User: The target is the chaperone modulatory protein CbpM. Its largely helical site mixes acidic, basic and hydrophobic side chains, so a binder must accommodate both charges while covering greasy surface. My binder is an antibody Fv, numbered sequentially along each chain.

Target: MVNVTVTFTITEFCLHTGVSEEELNEIVGLGVIEPCENETASWLFDDHAAIVVQRALRLRQELALDWPGIAMTLTLLEENDRLRQENRLLIQRLSRFIKHP

Starting design: VH: QVQLVQSGAEVKKPGSSVKVSCKASGYYLGFQYISWVRQAPGQGLEWMGRIIAFLDETNYAQKFQGRVTITADKSTSTAYMELSSLRSEDTAVYYCARGSLVTSDHSGLKYWGQGTTVTVSS VL: QSVLTQPPSASGTPGQRVTISCSGSSSDIEVMRINWYQQLPGTAPKLLIYDNNKRPRGVPDRFSGSKSGTSASLAISGLQSEDEADYYCAASLVSLGLRVFGGGIKLTVL

Predicted starting complex, target first:
Amino acid sequence: MVNVTVTFTITEFCLHTGVSEEELNEIVGLGVIEPCENETASWLFDDHAAIVVQRALRLRQELALDWPGIAMTLTLLEENDRLRQENRLLIQRLSRFIKHP
Amino acid sequence: QVQLVQSGAEVKKPGSSVKVSCKASGYYLGFQYISWVRQAPGQGLEWMGRIIAFLDETNYAQKFQGRVTITADKSTSTAYMELSSLRSEDTAVYYCARGSLVTSDHSGLKYWGQGTTVTVSS
Amino acid sequence: QSVLTQPPSASGTPGQRVTISCSGSSSDIEVMRINWYQQLPGTAPKLLIYDNNKRPRGVPDRFSGSKSGTSASLAISGLQSEDEADYYCAASLVSLGLRVFGGGIKLTVL
Repeated sequence: MVNVTVTFTITEFCLHTGVSEEELNEIVGLGVIEPCENETASWLFDDHAAIVVQRALRLRQELALDWPGIAMTLTLLEENDRLRQENRLLIQRLSRFIKHP
Repeated sequence: QVQLVQSGAEVKKPGSSVKVSCKASGYYLGFQYISWVRQAPGQGLEWMGRIIAFLDETNYAQKFQGRVTITADKSTSTAYMELSSLRSEDTAVYYCARGSLVTSDHSGLKYWGQGTTVTVSS
Repeated sequence: QSVLTQPPSASGTPGQRVTISCSGSSSDIEVMRINWYQQLPGTAPKLLIYDNNKRPRGVPDRFSGSKSGTSASLAISGLQSEDEADYYCAASLVSLGLRVFGGGIKLTVL
């Protein structure tokens, strides 16, 4: 059995997403995306990385943020979503106690 | 890539203090969680505390409250853990660790320092 | 305080599926997120599972996590000799960060 994950070389990824190689180096260095682990010295990227970069490019376009600002924004949005999920669980536990006669 | 490089091994006497440094390569120590975890010889992992560097907000495990101080210097991307009133049972490897930026759970500790061995002996 | 209990050891043979458990003593564990770490001798721990059931990039899909109430499990399918290690569960809150590690379980591959 062969499991095949779609991956992009640096050139393919830059063409697909529209970022330059210089930008790609910066967004990897900032931790916005990570390359796939592999045996070669060359970076490979998957579809998930492309989706993240495409979201990041919308933020750049809409808010005129530089890459460090985009990285911070994405981090804060992810944390907000996780905090909302945690808050819902806490409210659910509180509601069990409140619903008692 | 993100690397966490810790200060070297230390030998300390009971009653003294130790301060371990953890330097992060990369831009974003200032808005990432930095946690400290120790492991005594032959023992399991023990969470000590964490700092949210960009807020200078700390939280400590109850066991270490009053003895541990975690700080960060954002200008040098370096976190510090100081443990006071050392005892022989504080002999352990001390790790700093942090989560990934945007694509992972911040509480999931993906990046670990190499560890700093602290030996407390007379 | 919350306590996570793991059995001290487990074993399996190459190619089999092994499930490693982690049990919380407090209902507080219900709202926490469970992470799993692998530790090879003399090395720092490696994150295998975060947010109960998610894998970081680079972790093979033969590792999977689950959580139900106060109990969590790490499953390892297609067991390999290099999977022999200590495994720790950990519980965290988004708001407060990591709270507690389980005591660890030594997995032996026979």

Expert: The structures and binding effects are all computed, not measured, and may be mistaken. I label binder residues heavy or light; the rest are the target's. Each mutant is compared with the parent, the best design so far.

User: With heavy T to S at position 103 and light L to F at position 93, does the binder hold on differently?

Expert: Not really; predicted binding is similar, so the parent stays. Heavy S103 loses threonine's packing against H48 and V52, which seems dispensable, while light F93 still rests against E86.

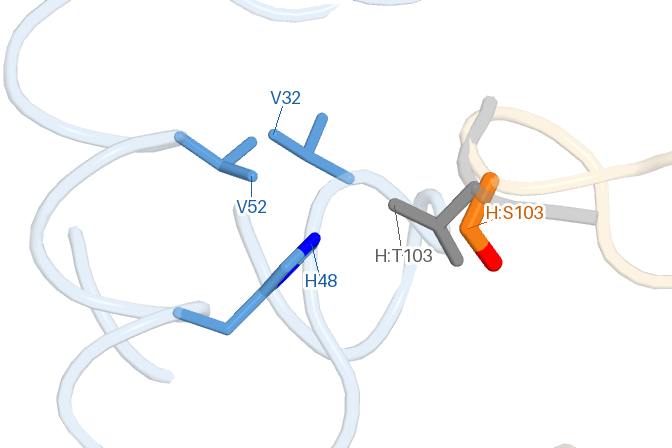
Heavy T to S at position 103 near V32, H48 and V52, with the old side chain gray, the new orange and target residues blue. These views use one predicted model apiece and draw its polar contacts as dashes; some don't hold up in repeat predictions, and the text doesn't count them.

User: Do heavy Y to D at position 33 and light R to Y at position 57 cost anything?

Expert: No predicted cost, but the parent stays. Heavy D33 drops a hydrogen bond to E79. Light Y57 trades a D46 salt bridge and H48 hydrogen bond for packing against C36 and E37. Heavy D105 loses its R82 bridge, though new contacts with V28 and G29 may compensate.

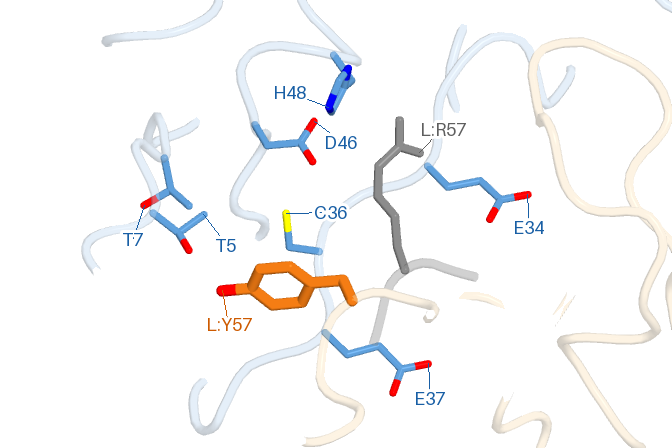
Light R to Y at position 57, near target C36, E37, D46 and H48.

User: Which way do light D to E at position 28 and light D to T at position 51 push binding?

Expert: Downward, in the prediction. The parent's aspartates form salt bridges with R93 and R82, respectively. The mutant cannot be placed reliably, so disrupted charge pairing is only an inference.

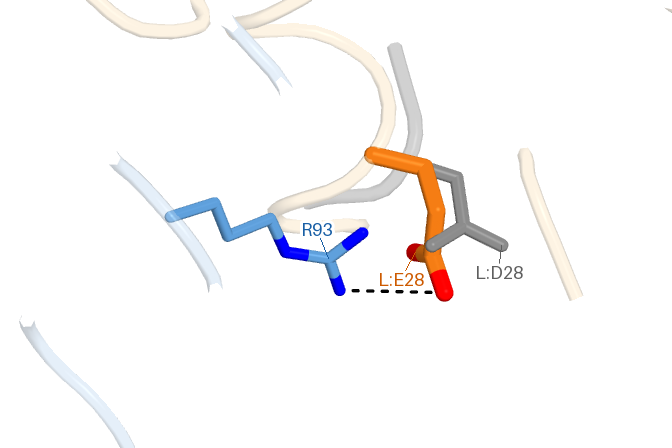
Light D to E at position 28, near target R93.

User: Any penalty from heavy Y to N at position 28 and light S to Q at position 27?

Expert: None predicted, and no bonus, so neither is kept. Heavy Y28 only grazes L30, leaving asparagine little to lose. Light Q27 retains a hydrogen bond to R93, now through backbone.

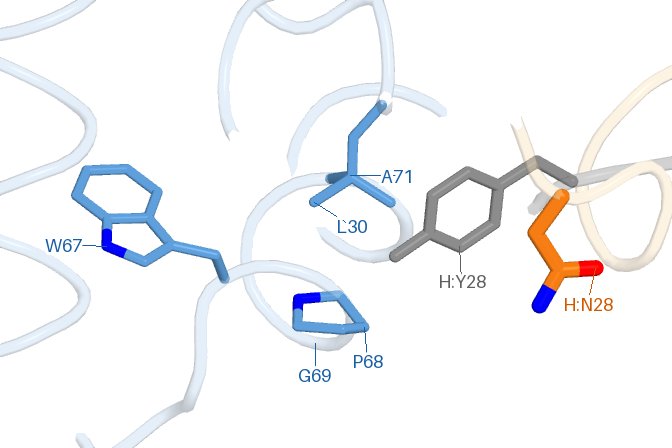
Heavy Y to N at position 28, near target L30 and P68.

User: Is light V to K at position 94 with light S to D at position 95 an improvement or a regression?

Expert: A large predicted regression, with no dependable pose. In the parent, light V94 nestles against R82 and L83, and both positions hydrogen-bond to E86. Lysine near R82 and aspartate near E86 could each meet repulsion.

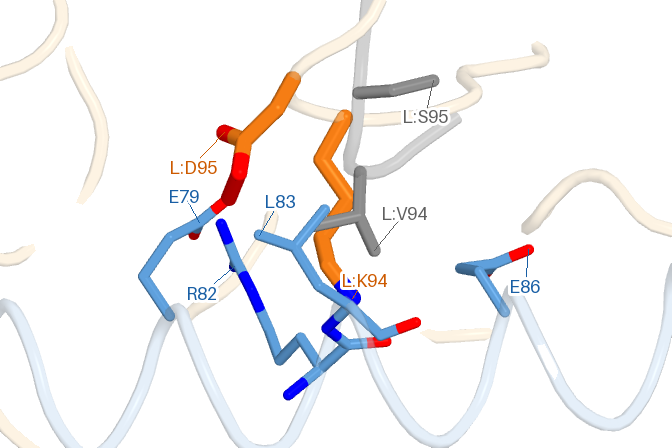
Light V to K at position 94 and S to D at position 95, near target R82, L83 and E86.

User: What's the verdict on heavy L to S at position 101 and light S to E at position 95?

Expert: Unfavorable, with weaker predicted binding and an uncertain pose. Serine may forfeit heavy L101's packing against G31 and T75, while glutamate replaces a hydrogen-bond partner of E86 with a like charge.

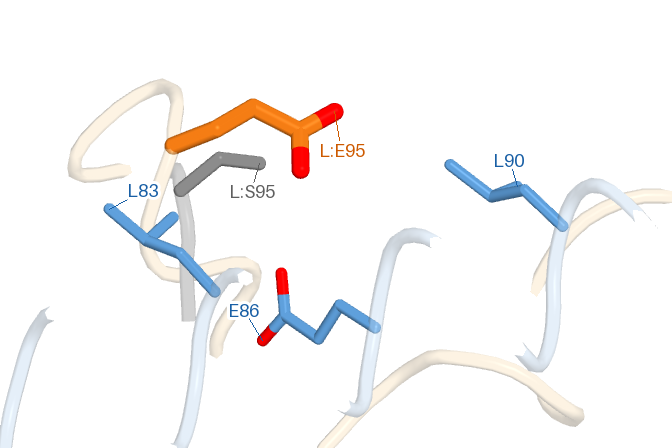
Light S to E at position 95, near target E86.

User: With heavy I to L at position 52 and heavy D to G at position 105, does the hold change?

Expert: Yes, it is predicted to hold better, and this becomes the parent. Heavy position 52 makes no lasting contact either way. Heavy G105 exchanges packing and a salt bridge with R82 for a backbone hydrogen bond. Heavy L101 gains E34 and heavy T103 gains L74, although heavy E57 approaches the like-charged E79. Glycine may let the loop resettle, but neither change is tested alone.

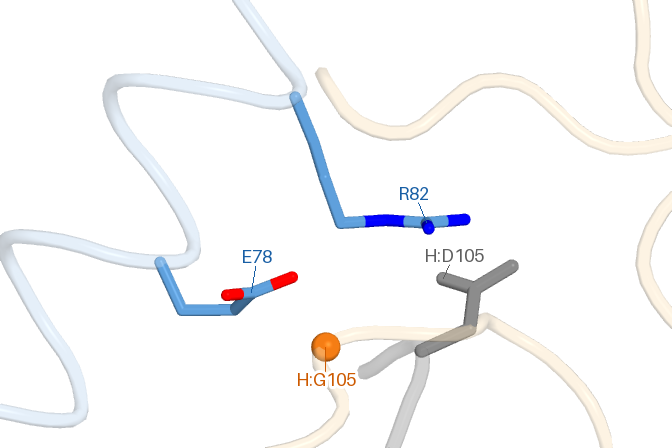
Heavy D to G at position 105, near target E78 and R82.

User: Do heavy L to R at position 55 and light V to R at position 94 cost anything?

Expert: Yes, predicted binding falls sharply, and no trustworthy pose emerges. Heavy L55 lies against M72, and light V94 against R82 and L83. Long, charged arginines probably suit these packing sites poorly.

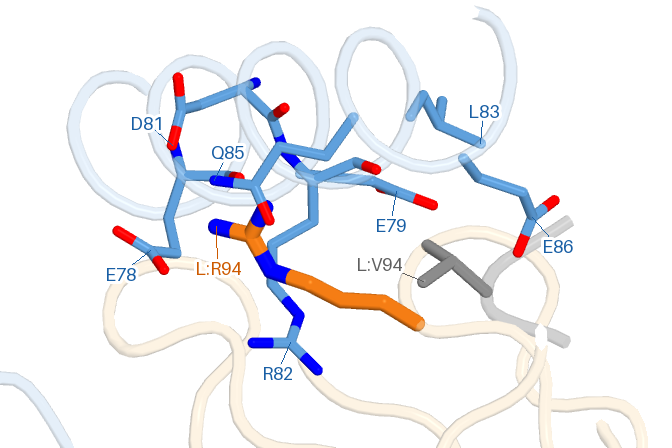
Light V to R at position 94, laid onto the parent's pose near target R82, L83 and E86.

User: Where do heavy V to T at position 102 and heavy T to V at position 103 push binding?

Expert: Nowhere, by prediction, so the parent stays. Heavy position 102 shifts from G31 and T75 to I33 and E34. Heavy position 103 leaves V32 and V52, keeps L74, and takes over T75 and the G31 backbone bond. The loop apparently redistributes its contacts.

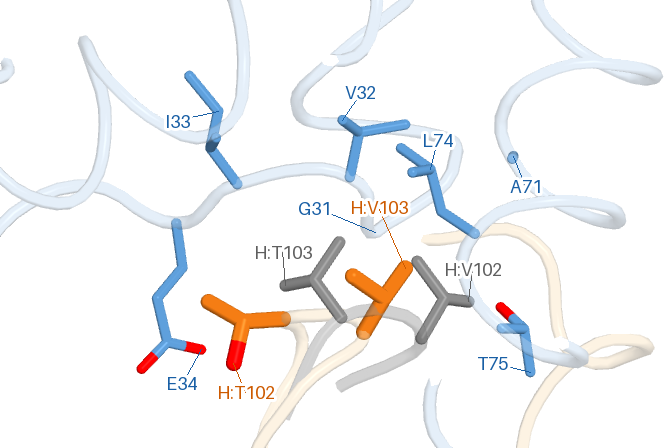
Heavy V to T at position 102 and T to V at position 103 near target G31, I33 and T75, with the parent laid onto the new pose.

User: Any penalty from light D to N at position 28 and light V to G at position 94?

Expert: Yes, a large predicted penalty, with the pose unresolved. Light D28 only brushes R93 in this parent, so suspicion leans toward glycine, which has no side chain to replace valine against R82 and L83.

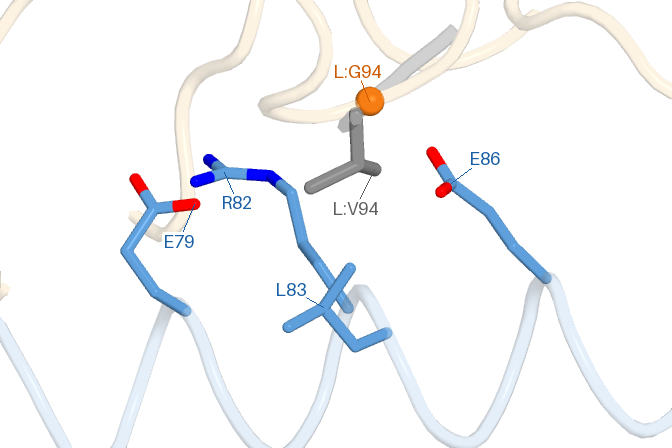
Light V to G at position 94, near target R82, L83 and E86.

User: Is heavy G to R at position 105 with light E to D at position 30 an improvement or a regression?

Expert: A predicted regression. Heavy R105 replaces the R82 backbone bond with an E79 salt bridge and a hydrogen bond to T75's backbone, while light D30 keeps the R96 bridge. Heavy T103 loses V52, so added bulk may disturb the loop.

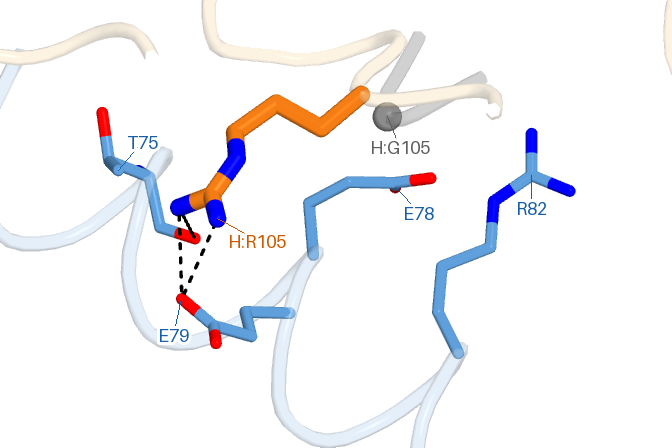
Heavy G to R at position 105, near target T75, E79 and R82.

User: What's the verdict on heavy L to F at position 101 and light D to L at position 51?

Expert: Unfavorable; computed binding weakens and placement is doubtful. Light L51 cannot form aspartate's salt bridge with R82, and phenylalanine may crowd the spot where heavy L101 meets E34.

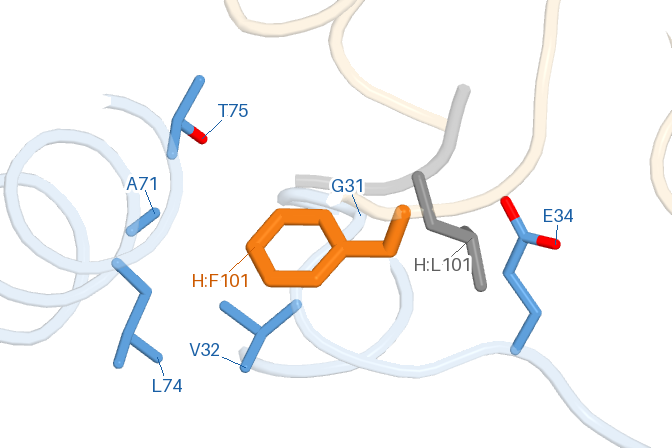
Heavy L to F at position 101, near target G31, E34 and T75.

User: With heavy Y to R at position 33 and light D to F at position 28, does the grip differ?

Expert: Yes, it is predicted to loosen. Heavy R33 turns the E79 hydrogen bond into a salt bridge, and light F28 leaves the edge of R93 to lie against L90. Neither explains the decline, though contacts lost elsewhere with G29 and G31 might.

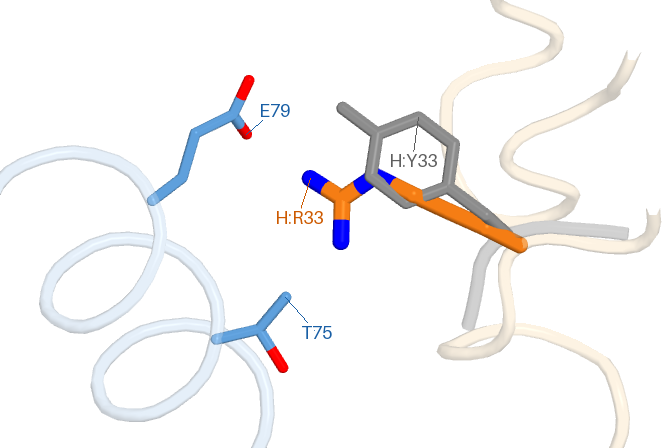
Heavy Y to R at position 33, near target T75 and E79.

User: Do heavy F to L at position 54 and heavy G to L at position 105 cost anything?

Expert: Yes, modelled binding drops. Heavy L54 still touches M72, while heavy L105 gives up the R82 backbone bond to pack against T75 and E79. As with arginine, new contacts may not repay the loss of glycine's flexibility.

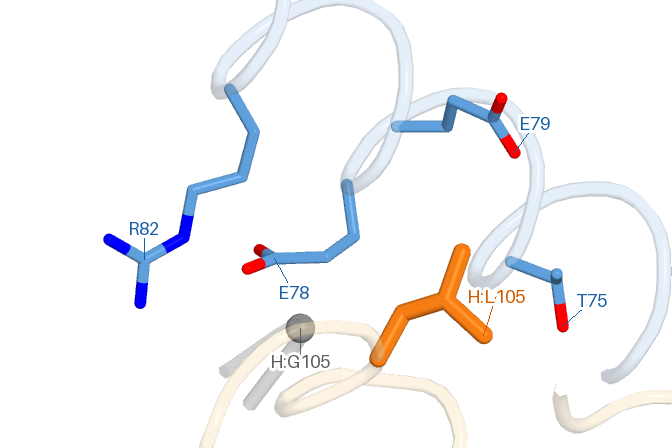
Heavy G to L at position 105, near target T75, E79 and R82.

User: In which direction do heavy H to A at position 106 and light R to Y at position 33 push binding?

Expert: Strongly upward, by prediction, making this the parent. Heavy position 106 only skims the target before and after. Light R33 packs against R82 despite their like charges and hydrogen-bonds to Q85; tyrosine covers both without the charge. Relieved repulsion is plausible, but the changes come together and heavy-chain contacts also rearrange around G31, E34 and E79.

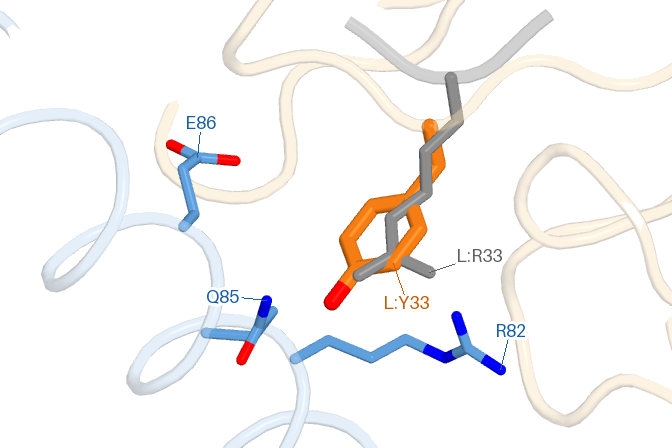
Light R to Y at position 33, near target R82 and Q85.

User: Any penalty from light S to V at position 27 and light Y to L at position 33?

Expert: Yes, a steep predicted one. Light V27 loses the hydrogen bond to R93, and light L33 scarcely reaches R82, where tyrosine covers both R82 and Q85. Either loss could contribute, as could packing lost by the heavy chain.

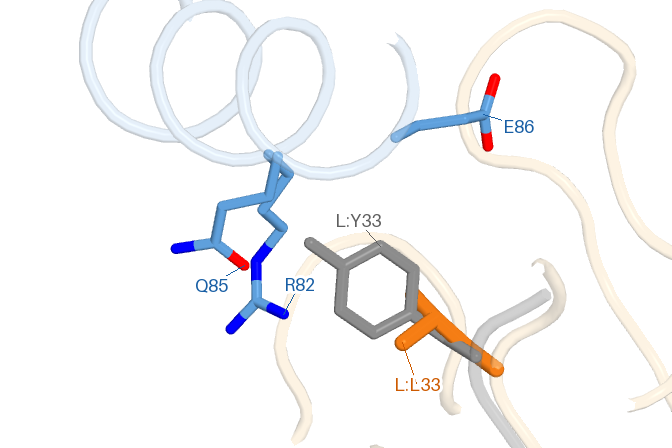
Light Y to L at position 33, near target R82 and Q85.

User: Is light L to F at position 93 with light R to L at position 99 an improvement or a regression?

Expert: Neither; it is predicted to perform on par, so the parent stays. Light F93 touches E86 more lightly than leucine does, and light position 99 has no persistent contact in either form.

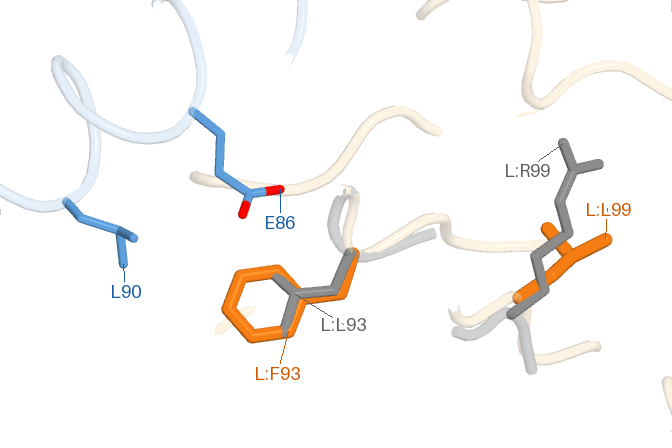
Light L to F at position 93 and R to L at position 99, with target E86 and L90.

User: Which design is best overall, and what does this target want?

Expert: The best carries heavy L52, G105 and A106 with light Y33. It is predicted to bind far better than the start, with moderate confidence in its interface.

Final design: VH: QVQLVQSGAEVKKPGSSVKVSCKASGYYLGFQYISWVRQAPGQGLEWMGRILAFLDETNYAQKFQGRVTITADKSTSTAYMELSSLRSEDTAVYYCARGSLVTSGASGLKYWGQGTTVTVSS VL: QSVLTQPPSASGTPGQRVTISCSGSSSDIEVMYINWYQQLPGTAPKLLIYDNNKRPRGVPDRFSGSKSGTSASLAISGLQSEDEADYYCAASLVSLGLRVFGGGIKLTVL

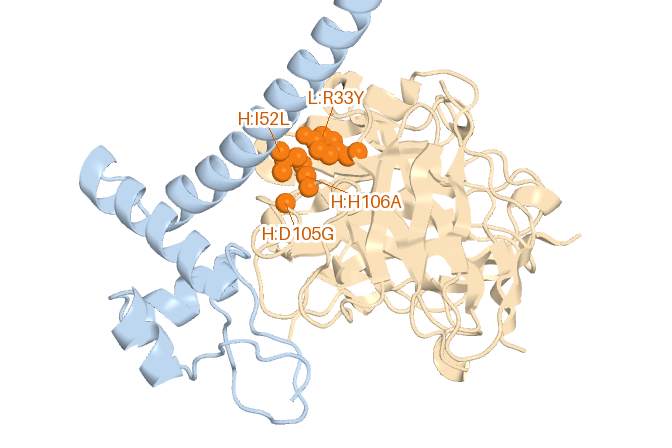
The final complex, with the target pale blue, the binder pale orange and side chains that differ from the start as orange spheres.

The predictions favor uncharged packing around R82, from a compact light V94 and an aromatic light Y33, alongside an acidic light D51. Light S95 and S27 supply hydrogen bonds to E86 and R93, while acidic light D28 and E30 pair with R93 and R96. Hydrophobic heavy F31, L52, F54 and L55 cover M72, heavy L101 lies against L74, and small residues appear to suit heavy positions 105 and 106.

They disfavor positive charge or glycine at light 94, acids at light 95, arginine or leucine at light 33, uncharged replacements at light 51, and bulk at heavy 105. Every mutant pairs two changes, so each of these preferences remains an inference.